# Designing a nanobody against a Leuconostoc protein

The target is a carbohydrate-binding domain-containing protein from Leuconostoc mesenteroides.

Target sequence: MTDTTSNTLNASTGNTSNITFNSSSATITGDGATSDGNTVTISEAGTYNIEGTATDAQIIVNAPVTAAVKLVFNNVDLANQIGAVLNGNQFGSLAIEVVGTNNITTSVVVEDEESLDTINPNGAIYANGDLTIDGDGTLNISSTMNGISSDGTLTINSGTLNITKSYEALEGEIVLISQ

Starting nanobody, numbered sequentially: QVQLQESGGGLVQAGGSLRLSCAASGNSLSDLDSGWYRQAPGKERELVASIIGDIVKIYADSVKGRFTISRDNAKNTVYLQMNSLKPEDTAVYYCAAGKSRPRGGFRRSEGDWDYWGQGTQVTVSS

Predicted complex (target, then binder):
């Protein structure tokens, strides 16, 4: 039975898609995302389950300003040598659910903290707006830039977050960390 | 008003382990962020590890995988477990605590901490 009574205002019920990174090109099942090699662009509301390993990964969220986007990091091991692993460029709301053990690494060359201000996005995980981190898993970040950078409120509700290298481990207009 | 007292330092052979403790008195650590700094002779004081809201742990790259910060709120104590010690870990280790900052970045500067301990010497022999 098709769900013809879908709540068009409930963005969490958008697409349910899977993104699997590998050594050459991410594979995607479901709607709302496309790939070009290991660069994945998410353009619609929904929940996107992400797994796999890549050393040249980039996830770009470029969805409408009304779209609720949820990323599930499920045992990912993702790195990027030239920029952010996650670039949340445009969305209505953005959340990351952390499942299992996840590693995010950036190795962008940054000369000093002042030059970091000229880099955009300037975190291993970046959001151009509010960002929420949920889930009971572990997220390990090693970054030559900021760790997690939000241009709005960065909220970390649960889980374990280990940051072993960064300029600012967490950056936001407001940073909220609960237990 | 919080007072911090470090203990657990000493002399240890390379490859060994030590556990530093920082006992707080006055007010509770449960409402504070906590951290460990170290200063080797002739060097600037540097962040080793910090713990924020018991969820977020931040480590210097030089101690990755070898040191673990933890906090026991019931004992009002923050710990630094140091494993696989190297001669370059030799330093005076300082405990720090301070109120969380809901804005901006997290703790890269000595000036961002409200309370400091007196330090405990760790010496790692080759």
């Amino acid at each position: 039975m098709t769900d013809t009574t879908s709540n068009t205002l409930n963005a969490s019920t958008g697409n349910t898609s899977n993104i699997t990174f590998n050594s050459s090109s991410a594979t995607i099942t479901g709607d709302g995302a496309t790939s070009d090699g290991n660069t994945v662009t998410i353009s619609e509301a929904g929940t996107y389950n992400i797994e796999g390993t890549a050393t040249d990964a980039q996830i770009i969220v470029n969805a409408p300003v009304t779209a609720a986007v949820k990323l599930v990091f499920n045992n990912v091991d993702l790195a990027n040598q030239i920029g952010a692993v996650l670039n949340g460029n445009q969305f209505g709301s953005l959340a990351i659910e952390v499942v299992g053990t996840n590693n995010i690494t950036t190795s962008v060359v940054v000369e000093d903290e002042e030059s970091l201000d000229t880099i955009n996005p300037n975190g291993a995980i970046y959001a151009n707006g509010d960002l929420t981190i949920d889930g009971d898993g572990t997220l390990n970040i090693s970054s030559t830039m900021n760790g997690i950078s939000s241009d709005g409120t960065l909220t970390i509700n649960s889980g374990t977050l280990n940051i072993t290298k960064s300029y600012e481990a967490l950056e936001g207009e407001i940073v909220l960390i609960s237990q | 008003q919080v007072q911090l007292q470090e203990s657990g330092g000493g002399l240890v052979q390379a490859g060994g382990s030590l556990r530093l403790s920082c006992a707080a008195s006055g007010n509770s650590l449960s409402d504070l962020d906590s951290g460990w700094y170290r200063q080797a002779p002739g060097k600037e004081r540097e962040l080793v590890a910090s713990i924020i809201g018991d969820i977020v742990k931040i480590y210097a790259d030089s101690v990755k995988g070898r040191f673990t910060i933890s906090r026991d709120n019931a004992k009002n104590t923050v710990y630094l477990q140091m494993n696989s010690l190297k001669p370059e870990d030799t330093a005076v280790y300082y405990c720090a605590a301070g109120k969380s900052r809901p804005r901006g970045g997290f703790r890269r500067s000595e000036g961002d901490w409200d309370y400091w301990g007196q330090g405990t010497q760790v010496t790692v022999s080759s």

All structures and binding changes here come from a model's predictions for each variant, not from measurements.

## The CDR2 and CDR3 contacts

Problem: Is V56G, in the nanobody's CDR2, harmful or helpful?

Solution: Very harmful, the model predicts. V56 nestles among target I156, L161, L170 and I177. Glycine has no side chain to fill this hydrophobic patch, which may explain why the design cannot be placed reliably.

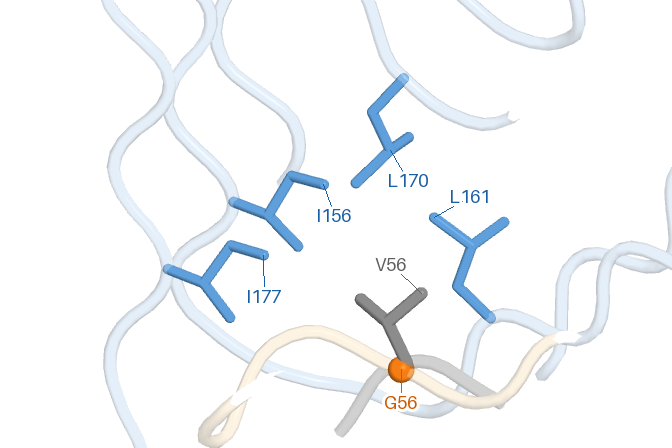
V56G overlaid on the earlier pose near target I156, L161, L170 and I177, with the old side chain gray, the new orange and the target blue. These views use one predicted model apiece and draw its polar contacts as dashes; the description keeps to bonds found in a majority of the models.

Problem: How does Y59R with F106W compare with the starting design?

Solution: It falls far short in predicted affinity. Y59 in CDR2 pairs its backbone with target I163, while F106 in CDR3 rests against target L170, V175 and I177. The binding position becomes uncertain. Tryptophan may be too bulky, but either mutation could be responsible.

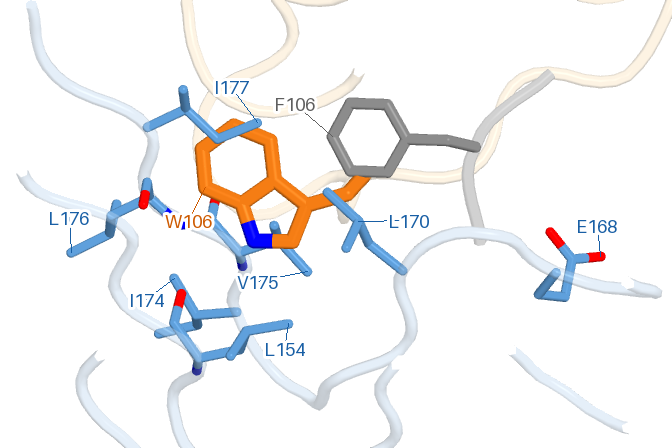
F106W overlaid on the earlier pose, near target L170, V175 and I177.

Problem: Any binding benefit from V56I?

Solution: None; it is a large predicted liability, with no dependable placement. Isoleucine stays hydrophobic but adds a carbon. Since glycine also fares badly, the patch around target L161 and L170 seems to require a close fit.

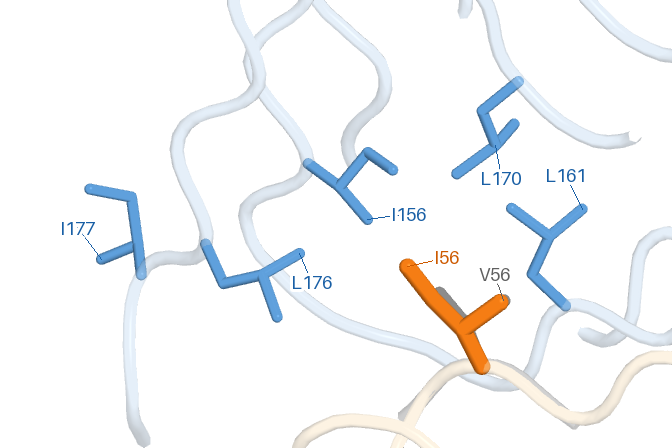
V56I beside target I156, L161, L170 and I177.

Problem: Do K57L and R108I together hurt or help?

Solution: They hurt badly in the prediction. K57 in CDR2 makes backbone hydrogen bonds with target L161 and I163. R108 in CDR3 forms a salt bridge with target E168, which isoleucine cannot do. No reliable complex emerges, and the two effects cannot be separated.

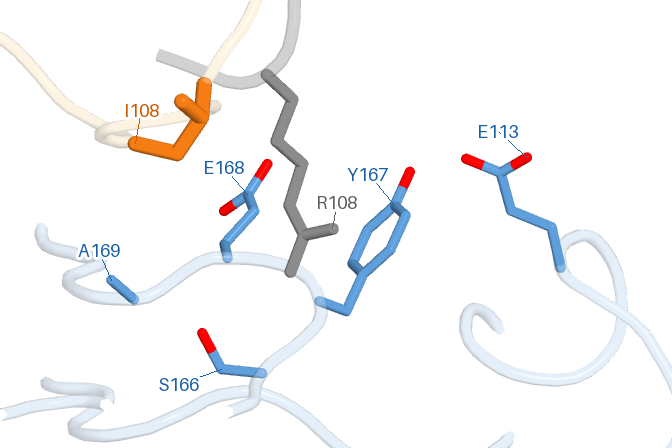
R108I near target S166, Y167 and E168.

Problem: How does F106P measure up?

Solution: Its modelled binding is far weaker, and its placement is uncertain. Proline removes the aromatic ring lying against target L170, V175 and I177. It also restricts a backbone that hydrogen-bonds to target E168, so both changes may matter.

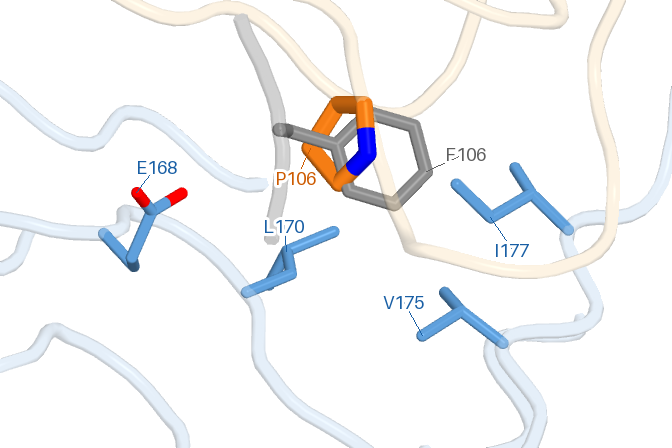
F106P near target E168, L170, V175 and I177.

Problem: Is anything gained from I58L?

Solution: No, predicted binding worsens. I58 in CDR2 touches target A169, and with leucine the model settles on no clear arrangement. Isoleucine's branching near the backbone may suit this strand-like stretch better. The starting sequence remains the best design so far.

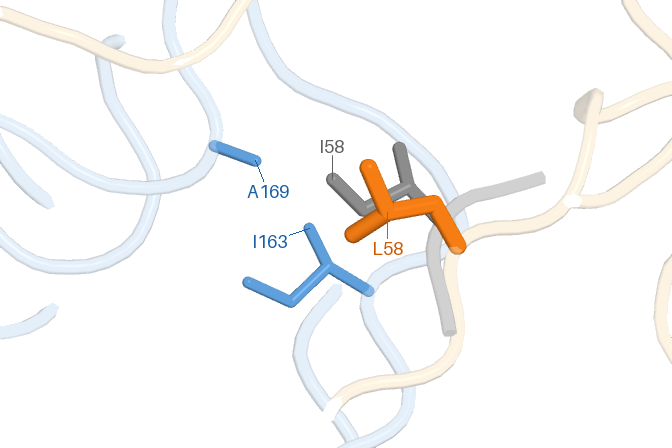
I58L beside target I163 and A169.

## CDR3 beside the target's E168 and L170

Problem: Are G105S and R108Q, both in CDR3, harmful or helpful together?

Solution: Helpful, according to the model, so both are kept. S105 only grazes target E168, L170 and E171. Q108 touches target K165, giving up arginine's E168 salt bridge and its hydrogen bond to target S166. These contacts do not explain the gain, but the salt bridge appears dispensable.

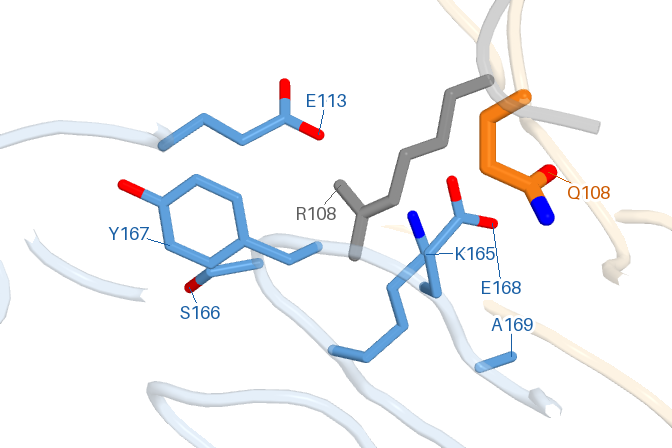
R108Q near target K165, S166, Y167 and E168.

Problem: How does F106Y compare with the best design so far?

Solution: It comes out ahead in predicted affinity and is carried forward. Tyrosine keeps the ring against target L170, V175 and I177, along with a backbone hydrogen bond to L170. No new contact accounts for the benefit of its hydroxyl.

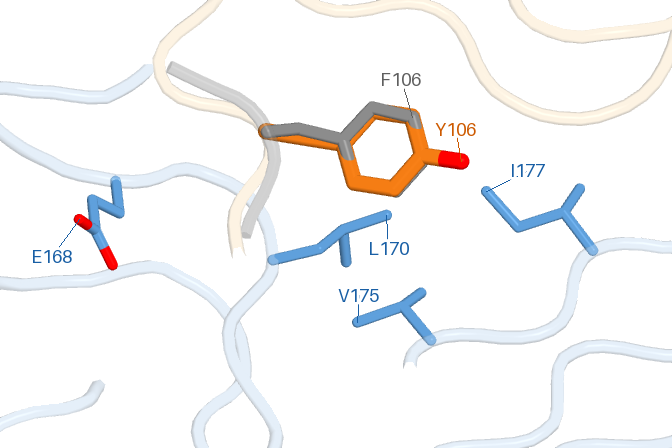
F106Y against target L170, V175 and I177.

## Side chains along the paired backbones

Problem: Any benefit from combining K57Y, G104R and Q108M?

Solution: Yes, a predicted benefit, and all three join the best design so far. Y57 retains its backbone bonds and adds contact with target T160 and N162. R104 in CDR3 keeps glycine's backbone bond to target G172, while neither Q108 nor M108 holds a steady contact in this comparison. Nanobody Y106 gains a backbone bond to target A169. The new ring at 57 plausibly helps, though its effect is not isolated.

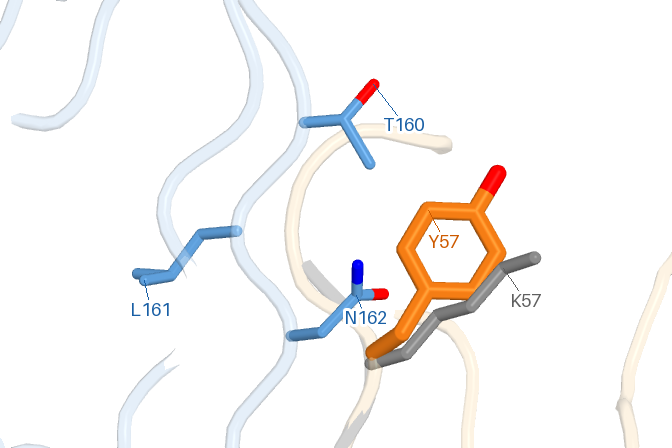
K57Y beside target T160, L161 and N162.

Problem: Do the CDR2 mutations I52L, I55R and Y57K help or harm?

Solution: They harm predicted binding. L52 still touches target I177, and R55 adds hydrogen bonds to the backbone of target G159 and S178. However, K57 loses tyrosine's contacts with target T160 and N162, and nanobody V56 loses target I156. The lost packing may outweigh the new bonds.

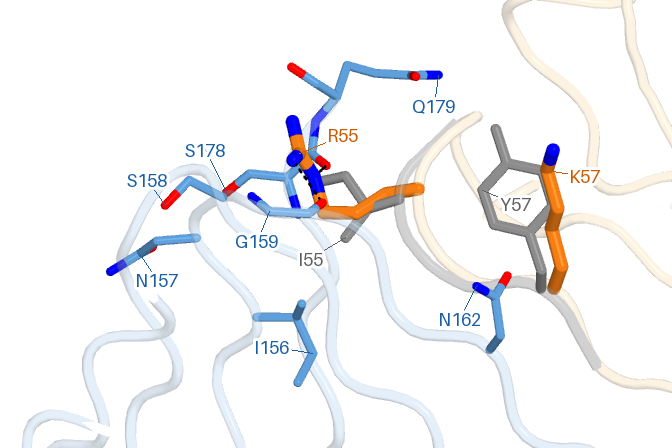
I55R and Y57K near target S158, G159, N162 and S178.

Problem: Where does a design with Y57L, R104G and Y106F stand?

Solution: Far below the best design so far in computed affinity. L57 reaches target N162 but not T160. G104 preserves the bond to target G172, while F106 loses target V175, I177 and the backbone bond to A169. Weaker packing in both loops is a likely cause.

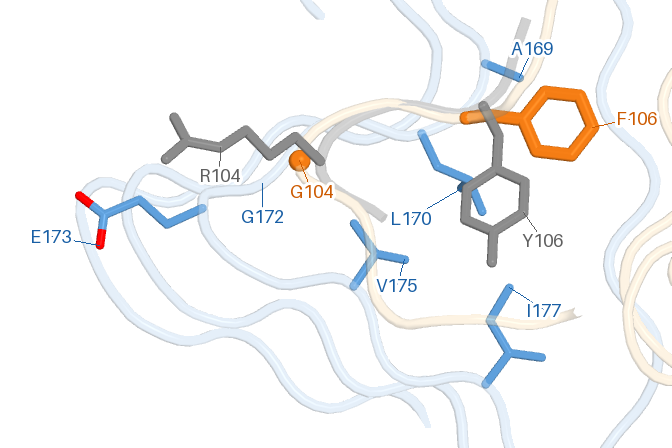
Y106F and R104G near target L170, G172, V175 and I177.

## Around the target's I177

Problem: Does I52H bring any benefit?

Solution: None; the model predicts a large loss and cannot position the nanobody confidently. I52 leans against target I177, and histidine's polar ring is probably a poor partner for that hydrocarbon side chain.

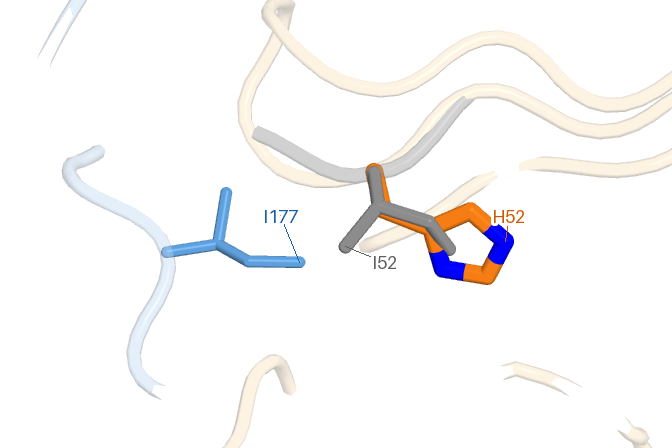
I52H overlaid on the earlier pose, beside target I177.

Problem: Is the combination of I55R, V56Y and S100T harmful or helpful?

Solution: Very harmful, by prediction, leaving no trustworthy arrangement. I55 contacts target S158, I177 and S178, and S100 in CDR3 hydrogen-bonds to target Q179. Tyrosine at 56 is a natural suspect, since even isoleucine is poorly tolerated there, but the other mutations may contribute.

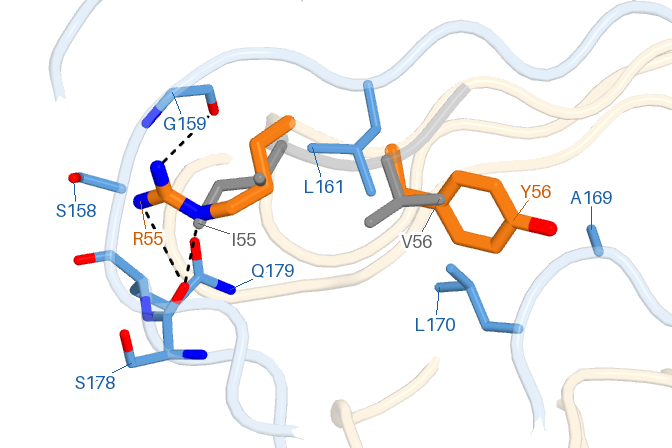
I55R and V56Y near target S158, L161, L170 and S178.

Problem: How does a design with Y59V, Y106L and R107K compare?

Solution: It trails far behind in expected affinity, with an unresolved binding position. Y59 touches target T164, R107 in CDR3 touches target E168, and Y106 covers target L170, V175 and I177. Losing two aromatic rings may be costly, although no single mutation can be blamed.

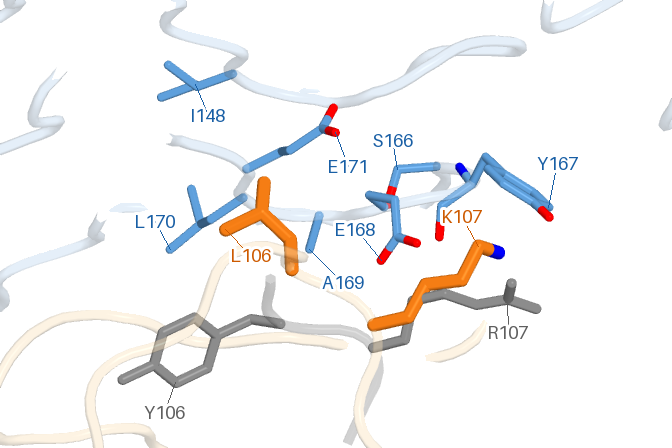
Y106L and R107K overlaid on the earlier pose, near target E168, A169 and L170.

Problem: Any gain from I55R, Y57L and P102S?

Solution: No, they are a predicted liability. R55 again bonds to the backbone of target G159 and S178, but L57 loses target T160. S102 in CDR3 keeps proline's contact with target I174 and loses L176, while nanobody S100 loses its hydrogen bond to target Q179. Again, the added bonds seem insufficient compensation.

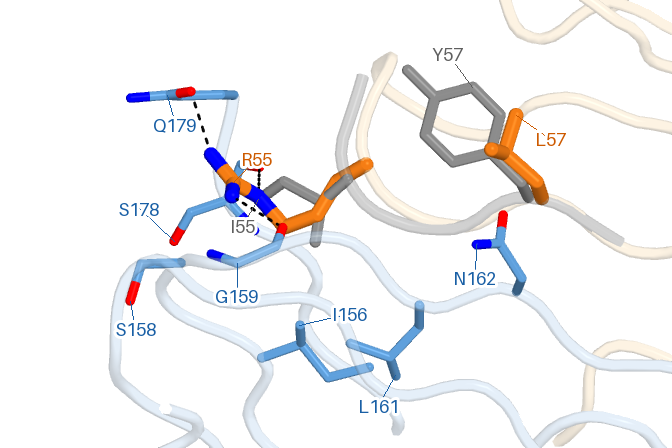
I55R and Y57L near target G159, N162 and S178.

## What the target wants

The best design overall carries K57Y, G104R, G105S, F106Y and R108M. Its interface is confidently modelled, and its predicted binding is far better than the starting design's.

Final sequence: QVQLQESGGGLVQAGGSLRLSCAASGNSLSDLDSGWYRQAPGKERELVASIIGDIVYIYADSVKGRFTISRDNAKNTVYLQMNSLKPEDTAVYYCAAGKSRPRRSYRMSEGDWDYWGQGTQVTVSS

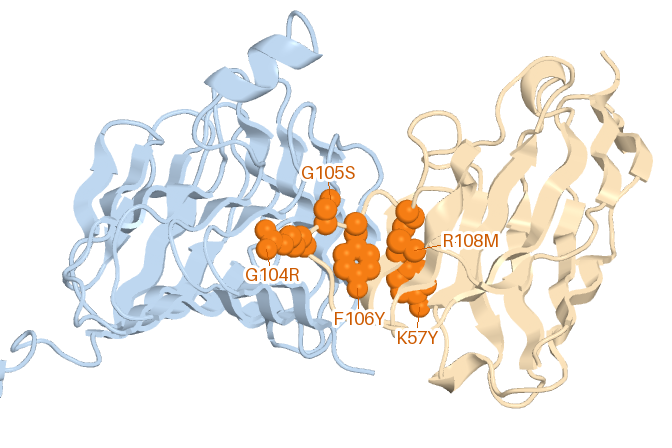
The final complex, with the target pale blue, the nanobody pale orange and the mutated side chains as orange spheres.

The predictions favor backbone pairing from both loops: nanobody positions 55, 57 and 59 with target L161 and I163, and positions 103, 104 and 106 with target V175, G172, A169 and L170.

They also favor closely fitted side chains on the target's hydrophobic surface: valine at nanobody position 56, isoleucine at 52 and 58, and tyrosine at 106. Tyrosine at 57, covering target T160 and N162, is supported only in combination, as are I55, Y59 and P102. A salt bridge from position 108 appears unnecessary.

The predictions argue against resizing V56, or placing histidine at 52, leucine at 58 or proline at 106. Every design with arginine at 55 also fares worse, though always alongside other mutations.